# Designing an antibody against a STAS protein

The target is the sulfate transporter/antisigma-factor antagonist STAS from Bacillota, possibly a single domain of it: MVNRVVPTIKLYDYLIVPIQIELDDTTVEAMQEQILNEIDEKRIKGLIIDVSMVEIIDSYISYTLTETAAMAKMMGCNTVICGIQPTVALTLAQNGG

The starting antibody Fv: VH: QVQLVQSGAELKKPGSSVKVSCKASGYNFLIHSMNWVKQAPGQGLEWIGRIIAFYDRIHYNQDFKDKATLTVDKSTNTAYMELSSLRSEDTAVYYCARLEEGVIADWGQGTLVTVSS VL: DIQMTQSPSTLSASVGDRVTITCKASENVKSHVSWYQQKPGKAPKLLIYGASNLLTGVPSRFSGSGSGTDFTLTISSLQPDDFATYYCGQNFNRVTTFGQGTKVEVK

Structure prediction before any mutation:
Amino acid sequence: MVNRVVPTIKLYDYLIVPIQIELDDTTVEAMQEQILNEIDEKRIKGLIIDVSMVEIIDSYISYTLTETAAMAKMMGCNTVICGIQPTVALTLAQNGG
Amino acid sequence: QVQLVQSGAELKKPGSSVKVSCKASGYNFLIHSMNWVKQAPGQGLEWIGRIIAFYDRIHYNQDFKDKATLTVDKSTNTAYMELSSLRSEDTAVYYCARLEEGVIADWGQGTLVTVSS
Amino acid sequence: DIQMTQSPSTLSASVGDRVTITCKASENVKSHVSWYQQKPGKAPKLLIYGASNLLTGVPSRFSGSGSGTDFTLTISSLQPDDFATYYCGQNFNRVTTFGQGTKVEVK
């Protein structure tokens, strides 16, 4: 079954994930699964999540992104979240991100 | 090939408890949530809850939060559901099912739990 | 909780008939709706996900449509293998709920 939530770009050992949609609780969980399966399957060593198009996130979405980074780390994959807007940065800082 | 193999049927007395197992294979157990679904005889499907093995993160149907306890054993890729204080209305087939990308997709064969005096 | 109201509860049909089953959500669930087929003594089987995406291996006579609150499952030409009970399910906001089911039986 293919329920792709976000585009992904493999560049060498990196996976680049531009967030181009508004996330909800269901889509962020589906995105987590998609990303982690790609890391596992394709031996990805670096994950780049680009949130430059994201203006607002809530605490559940923030928690799920943080959890994704922690799970990726267990799989030998370091995560960078880039393009963080000020409102998003505040929410991530409040939730330990 | 995803497989979910559940433990066998159980006959229980009222007031006791039961623990149903669901052994998973064919996918990364840590990534996908495991769901539990009740189907009483002649009735529809009722979602009990889901657990994500990585953090033991659990979402319960409010109606089951005092009835069901969801756990996992990461070393054996096995999910468990324990039902407490059994009553006759707990008689049902219980399914485990894997969530895949926002959809409950793969189902175990079901475990019949019968509660009789 | 989001309630899923399915209709009809029972549907009598003949081989070759066009069958339509509807499911109404009590609030907007976007396209986070799935359809399942269940035969007696068997686990449910996923047919359609994301309201309209046919799972690989499911016959093309099955289709789904809708978004928001109103969803339909259609069987364009009913076959003998299609007599079963059908459920819609939603997975919006971390909680899953199912419709009460539609039994499709021989006329």
């Amino acid at each position: 079954m293919v329920n792709r939530v976000v585009p992904t770009i493999k560049l060498y050992d990196y996976l680049i994930v531009p967030i181009q949609i508004e996330l909800d609780d269901t889509t962020v969980e589906a995105m987590q699964e998609q990303i982690l399966n790609e890391i596992d399957e394709k031996r990805i060593k670096g994950l780049i999540i680009d949130v430059s198009m994201v203006e607002i996130i809530d605490s559940y979405i923030s928690y799920t992104l943080t959890e994704t980074a922690a799970m990726a780390k267990m799989m030998g994959c370091n995560t960078v979240i880039c393009g963080i807007q000020p409102t998003v940065a505040l929410t991530l800082a409040q939730n330990g991100g | 090939q995803v497989q979910l193999v559940q433990s066998g049927a159980e006959l229980k007395k009222p007031g006791s408890s039961v623990k149903v197992s669901c052994k998973a294979s064919g996918y990364n157990f840590l990534i996908h949530s495991m769901n539990w679904v009740k189907q009483a005889p002649g009735q529809g499907l009722e979602w009990i809850g889901r657990i994500i093995a990585f953090y033991d993160r659990i979402h319960y149907n409010q109606d089951f939060k005092d009835k069901a306890t969801l756990t996992v054993d990461k070393s054996t890729n096995t999910a468990y559901m324990e039902l407490s204080s059994l009553r006759s209305e707990d008689t049902a087939v219980y399914y485990c099912a894997r969530l895949e990308e926002g959809v409950i997709a793969d189902w175990g064969q079901g475990t019949l739990v019968t509660v009789s005096s | 909780d989001i309630q899923m109201t399915q209709s009809p509860s029972t549907l009598s049909a003949s081989v070759g008939d066009r069958v339509t089953i509807t499911c109404k959500a009590s609030e907007n669930v976007k396209s986070h709706v799935s359809w399942y087929q269940q035969k007696p003594g068997k686990a449910p089987k996923l047919l359609i996900y994301g309201a309209s995406n046919l799972l690989t291996g499911v016959p093309s006579r099955f289709s789904g449509s809708g978004s928001g609150t109103d969803f339909t499952l259609t069987i364009s030409s009913l076959q003998p293998d299609d007599f079963a009970t059908y459920y819609c399910g939603q997975n919006f906001n971390r909680v899953t709920t199912f419709g009460q089911g539609t039994k499709v039986e021989v006329k």

The site is mostly helical. It combines acidic residues (Asp24, Asp25, Glu33, Glu67), a hydrophobic patch (Leu36, Met71, Met74, Met75) and the N-terminal loop (Met1 to Asn3).

Antibody residues are marked VH or VL and numbered sequentially along each chain; unmarked residues are the target's. All structures and outcomes here are computed rather than measured, so real binding may differ.

## 1. VH 28 and VL 55

What follows from mutating VH asparagine 28 to histidine and VL leucine 55 to glutamate?

Result: The variant is predicted to bind far worse, so the start remains the working design. VH Asn28 only grazes Asp40 and Met75, while VL Leu55 rests against Met1. A charge may suit that methionine poorly, but the variant has no reliable pose to confirm this.

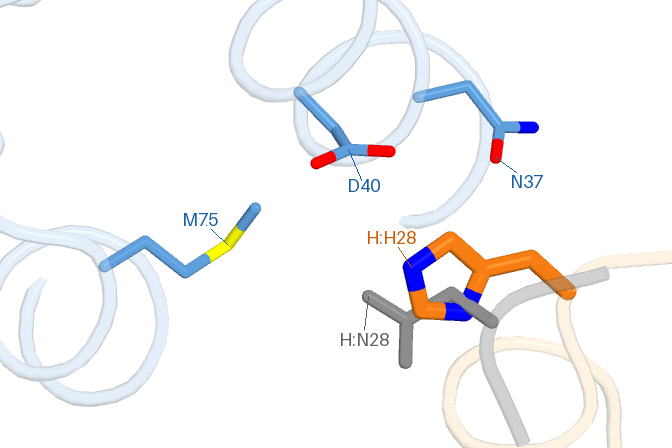
VH asparagine 28 (gray) to histidine (orange), with target residues Asn37, Asp40 and Met75 in blue. Dashes in these pictures mark polar contacts in a single prediction; the text goes by what most predictions agree on, which may be fewer bonds.

## 2. VH 28 and 31

What about VH asparagine 28 to tryptophan with VH isoleucine 31 to arginine?

Result: The pair underperforms badly in silico and is dropped. VH Ile31 lies against Glu33, Leu36 and Asn37. Two larger side chains may crowd this helix, though the variant cannot be placed confidently.

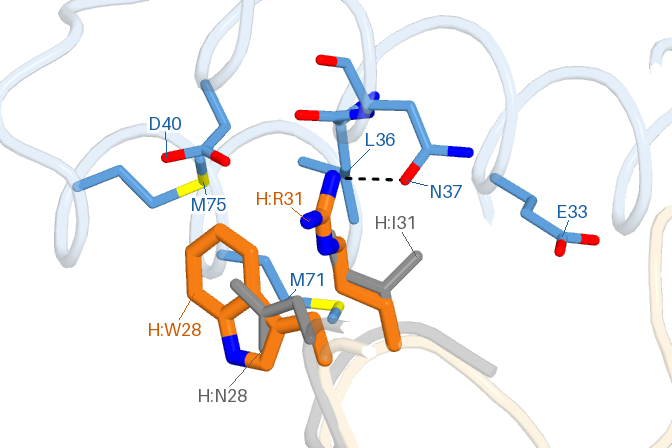
VH asparagine 28 to tryptophan and VH isoleucine 31 to arginine, near Leu36, Asn37 and Asp40.

## 3. VH 54 and 100

How do VH phenylalanine 54 to tryptophan and VH glutamate 100 to aspartate fare?

Result: Together they are expected to help, and both enter the working design. VH Trp54 keeps the contacts with Met71 and Met74. VH Asp100 still touches Met1, but sits near the like charge of Glu33. The broader ring may cover the methionines better, although neither mutation is tested alone.

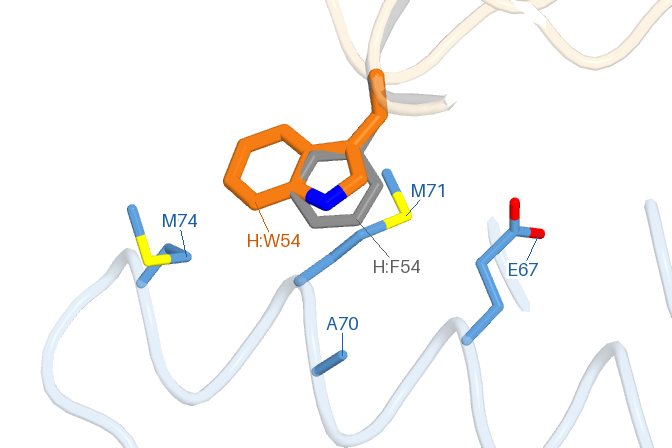
VH phenylalanine 54 to tryptophan, with Glu67, Ala70, Met71 and Met74.

## 4. VL 94

What does VL arginine 94 to alanine do?

Result: Predicted binding is far worse, and the arginine stays. It forms a salt bridge with Asp25 and leans on Tyr60. Alanine has neither the charge nor the reach, which plausibly explains why no dependable pose emerges.

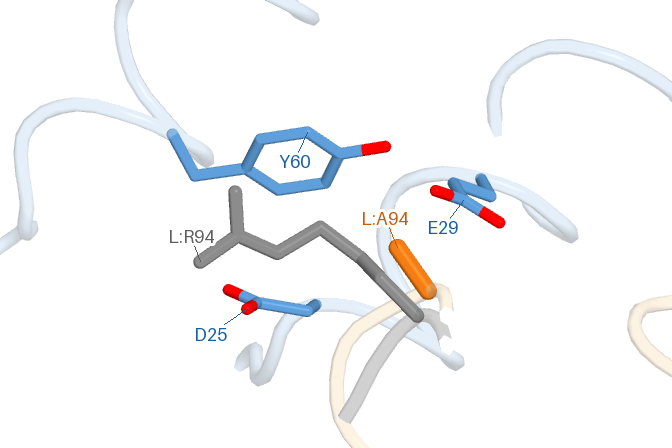
VL arginine 94 to alanine, with Asp25, Glu29 and Tyr60.

## 5. VH 32

Does VH histidine 32 to tyrosine help or hurt?

Result: It is expected to hurt and is not kept. Both rings touch Glu33 and hydrogen-bond to Asn37. Tyrosine adds packing against Asn37, and VL Tyr49 reaches Val2, so the contacts do not explain the loss.

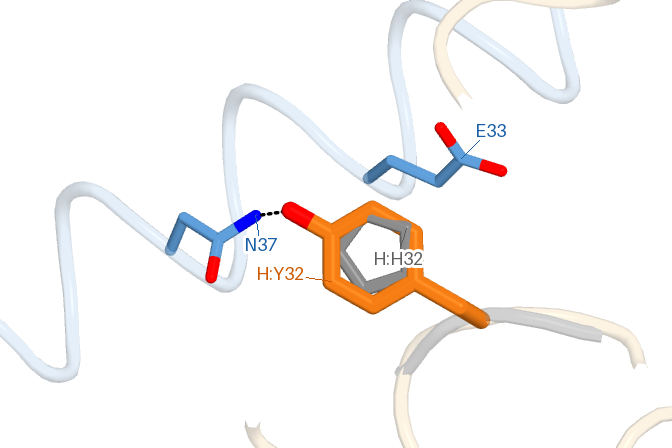
VH histidine 32 to tyrosine, beside Glu33 and Asn37.

## 6. VH 57 and VL 53

What happens with VH arginine 57 to leucine and VL asparagine 53 to serine?

Result: This variant is predicted to bind far worse and is set aside. VH Arg57 hydrogen-bonds to Tyr60 and pairs with Glu67, whereas VL Asn53 merely brushes Asn3. Losing the arginine seems the likelier cause, but the new pose is uncertain.

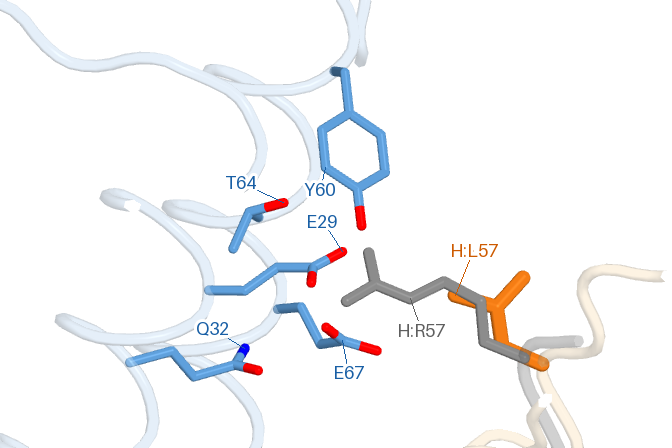
VH arginine 57 to leucine, overlaid on the earlier pose, near Tyr60 and Glu67.

## 7. VH 100 and VL 32

How does VH aspartate 100 to tyrosine fare alongside VL histidine 32 to tyrosine?

Result: The pair is expected to hurt greatly, so neither stays. VH Asp100 contacts Met1, and VL His32 hydrogen-bonds to Asp24 while touching Thr26. The larger rings may not fit, though no trustworthy pose shows this.

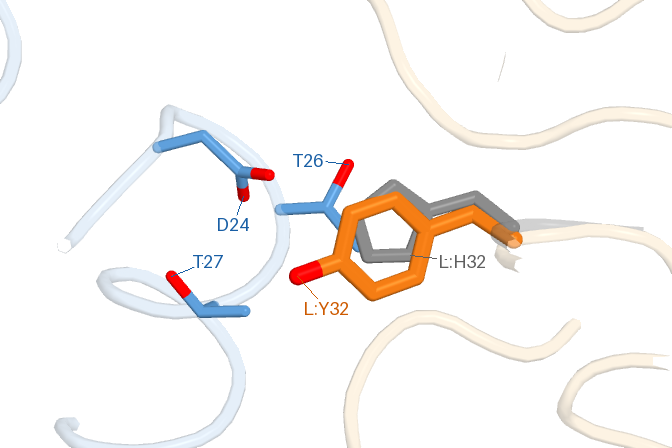
VL histidine 32 to tyrosine, overlaid on the earlier pose, near Asp24, Thr26 and Thr27.

## 8. VH 55 and VL 92

What comes of VH tyrosine 55 to serine with VL phenylalanine 92 to histidine?

Result: The variant outperforms the working design in silico and replaces it. VH Ser55 trades packing against Glu67 and Met71 for a hydrogen bond to Glu67, and VH Glu101 gains contact with Ala30. VL 92 keeps its backbone hydrogen bond to Thr26. A small hydrogen-bond donor may suit Glu67 better than a ring, but the mutations share the credit.

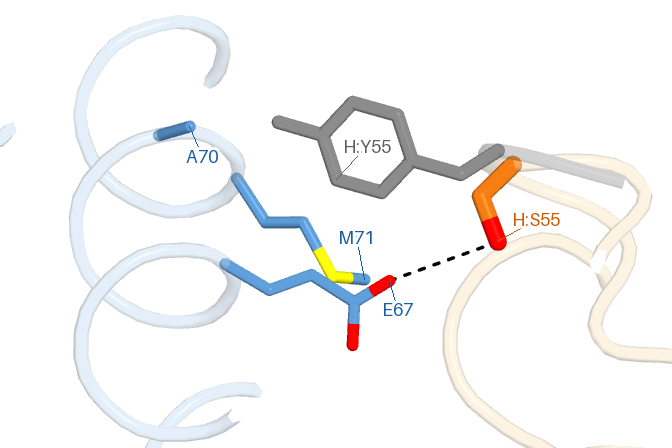
VH tyrosine 55 to serine, with Glu67, Ala70 and Met71.

## 9. VH 100 and VL 94

What about VH aspartate 100 to asparagine with VL arginine 94 to isoleucine?

Result: Binding is predicted to be far worse, and both are dropped. VH Asn100 touches Met1 and removes the like charge near Glu33. VL Ile94 gains a backbone hydrogen bond to Thr26 but loses Tyr60 and the Asp25 salt bridge, while VL Lys30 loses its bridge to Asp24. Together with variant 4, this suggests that the arginine matters.

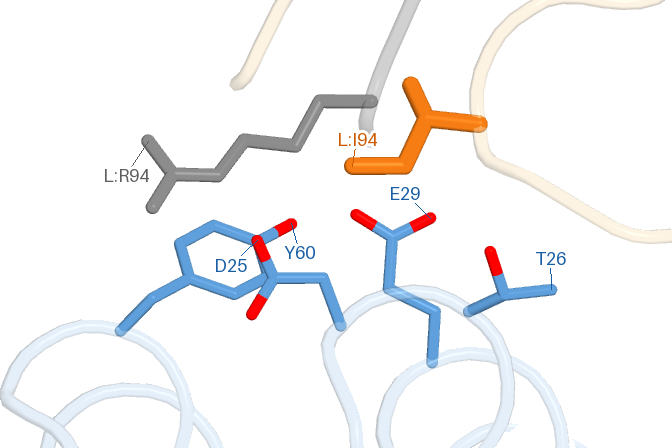
VL arginine 94 to isoleucine, with Asp25, Thr26 and Tyr60.

## 10. VH 52

What is the effect of VH isoleucine 52 to lysine?

Result: The variant is predicted to bind better and becomes the working design. Isoleucine makes no lasting contact, whereas lysine hydrogen-bonds to Gln32 and forms a salt bridge with Glu67. VH Trp54 also reaches Ala70. These gains apparently outweigh losing the VH His59 hydrogen bond to Tyr60 and the VH Glu101 contact with Ala30.

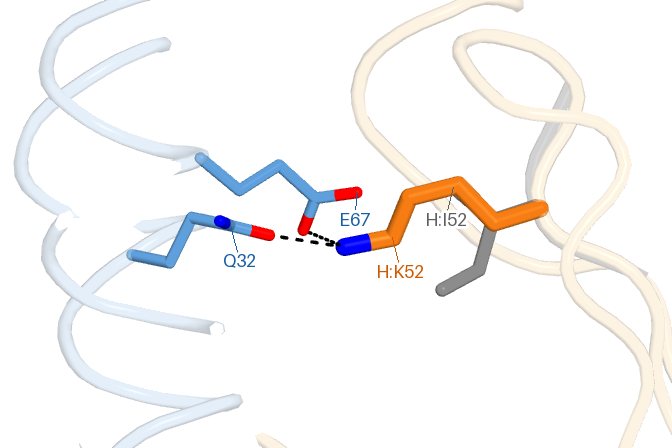
VH isoleucine 52 to lysine, with Gln32 and Glu67.

## 11. VH 33 and 101

How do VH serine 33 to asparagine and VH glutamate 101 to serine perform?

Result: They are expected to help and are carried forward. VH 33 gives up a faint contact with Glu33. VH 101 keeps its backbone hydrogen bond to Glu33 but shifts from Met1 to Val2 and Asn3, bonding to the Asn3 backbone. VH Asp100 now bonds to the Val2 backbone. The smaller serine may let the N-terminal loop settle closer, though its effect is not isolated.

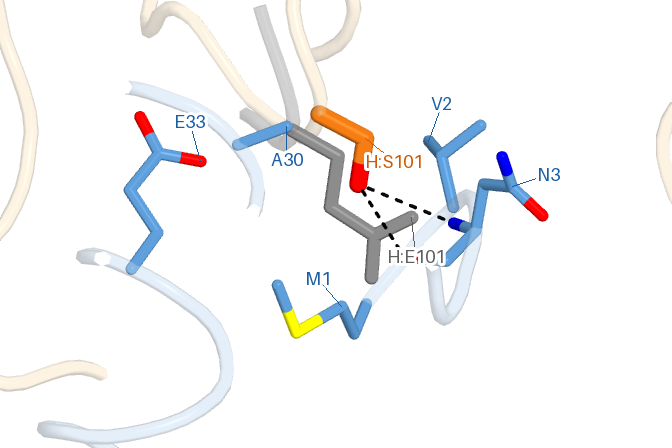
VH glutamate 101 to serine, with Met1, Val2, Asn3 and Glu33.

## 12. VH 103 and VL 49

What follows from VH valine 103 to alanine with VL tyrosine 49 to aspartate?

Result: Predicted binding is about the same, and the working design stands. VH Ala103 loses contact with Val2. VL Asp49, a framework residue, only skims Met1 and Asn3, where tyrosine packs against the loop and bonds to the Val2 backbone. Those contacts may contribute little.

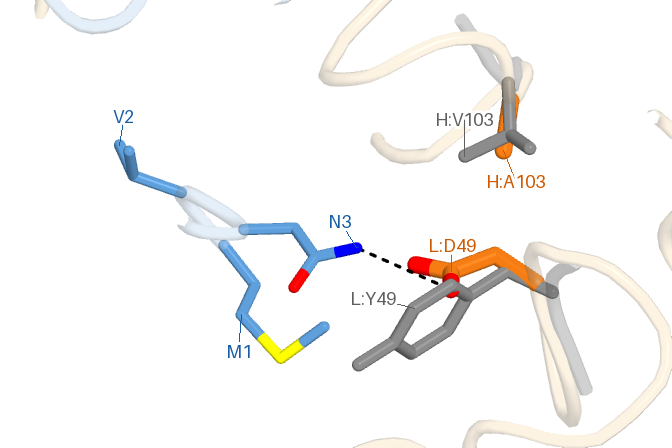
VH valine 103 to alanine and VL tyrosine 49 to aspartate, near Met1, Val2 and Asn3.

## 13. VH 31 and 54

What happens with VH isoleucine 31 to histidine and VH tryptophan 54 to valine?

Result: The pair underperforms in silico and is discarded. VH His31 gains a hydrogen bond to Asn37 but leaves Glu33. VH Val54 touches only Met71, where tryptophan also covers Glu67, Ala70 and Met74. Reduced coverage is a plausible cause.

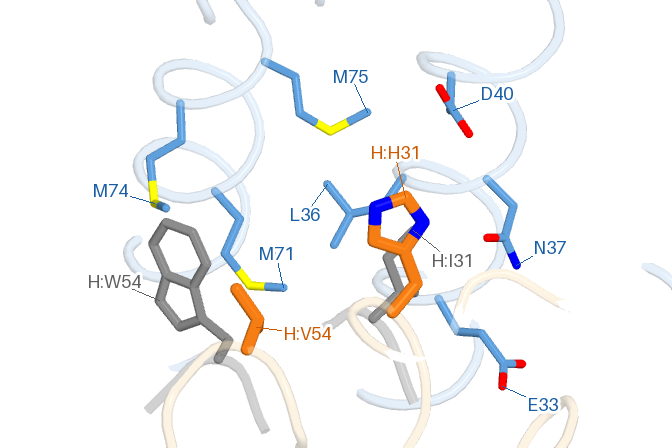
VH isoleucine 31 to histidine and VH tryptophan 54 to valine, near Asn37, Met71 and Met74.

## 14. VH 31 and 54 again

And VH isoleucine 31 to lysine with VH tryptophan 54 to isoleucine?

Result: These are expected to hurt severely and are not kept. VH Lys31 pairs with Asp40 but leaves Glu33, Asn37 and Met75, while VH Ile54 retains only Met71 and Met74. Hydrogen bonds from VH Asn28 to Asp40 and VH His32 to Asn37 disappear. New charge pairing apparently cannot repay these losses.

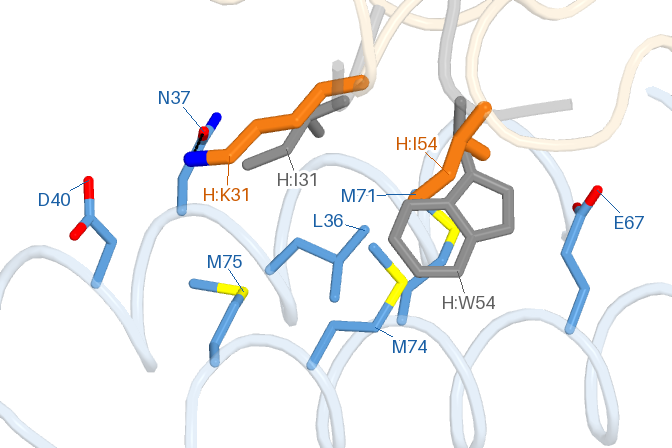
VH isoleucine 31 to lysine and VH tryptophan 54 to isoleucine, near Leu36, Asp40 and Met71.

## 15. VH 32 and 100

How do VH histidine 32 to arginine and VH aspartate 100 to isoleucine fare?

Result: The variant is predicted to bind far worse and is dropped. VH Arg32 forms a salt bridge with Glu33 and still bonds to Asn37. However, VH 100 and VH Ser101 lose their hydrogen bonds to the N-terminal backbone, and VH Ile31 loses Glu33 and Met75. These disruptions probably outweigh the better charge match.

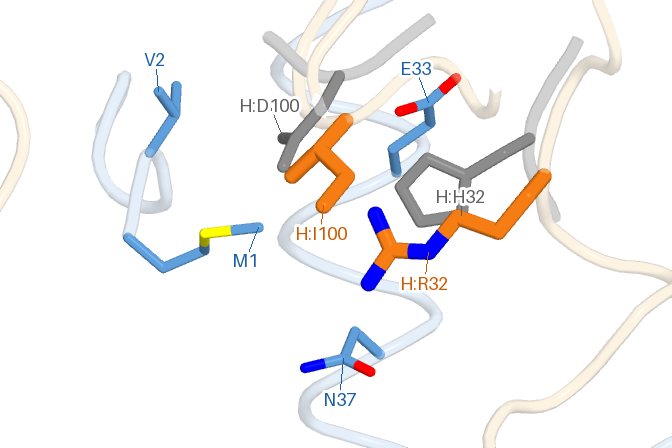
VH histidine 32 to arginine and VH aspartate 100 to isoleucine, near Val2, Glu33 and Asn37.

## What this target wants

The best design is variant 11, which includes the mutations of variants 3, 8 and 10 and is predicted to bind far better than the start: VH: QVQLVQSGAELKKPGSSVKVSCKASGYNFLIHNMNWVKQAPGQGLEWIGRIKAWSDRIHYNQDFKDKATLTVDKSTNTAYMELSSLRSEDTAVYYCARLDSGVIADWGQGTLVTVSS VL: DIQMTQSPSTLSASVGDRVTITCKASENVKSHVSWYQQKPGKAPKLLIYGASNLLTGVPSRFSGSGSGTDFTLTISSLQPDDFATYYCGQNHNRVTTFGQGTKVEVK

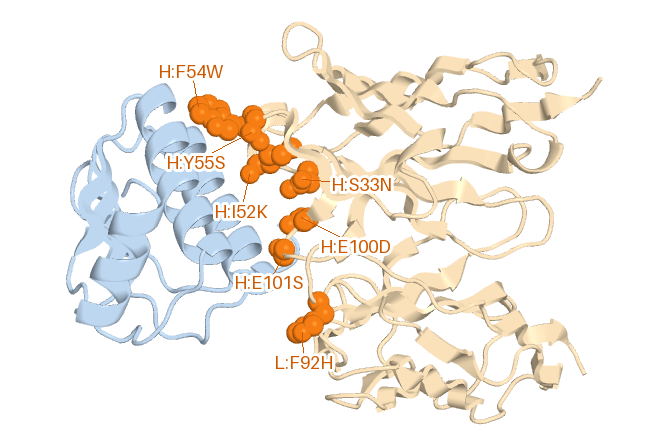
The final complex, with the target pale blue, the antibody pale orange and mutated side chains as orange spheres.

The predictions favor long, positive side chains at VH 52 and VL 94, facing Glu67 and Asp25. Single mutations support both, and also favor histidine over tyrosine at VH 32.

Paired mutations give less certain support to tryptophan at VH 54 and isoleucine at VH 31 over the hydrophobic patch. They also point to small polar residues at VH 55, beside Glu67, and at VH 100 and 101, along the N-terminal backbone.

The predictions argue against shrinking VH 54, removing the arginines at VH 57 or VL 94, and adding positive charge at VH 31 or 32 at the expense of existing packing and hydrogen bonds.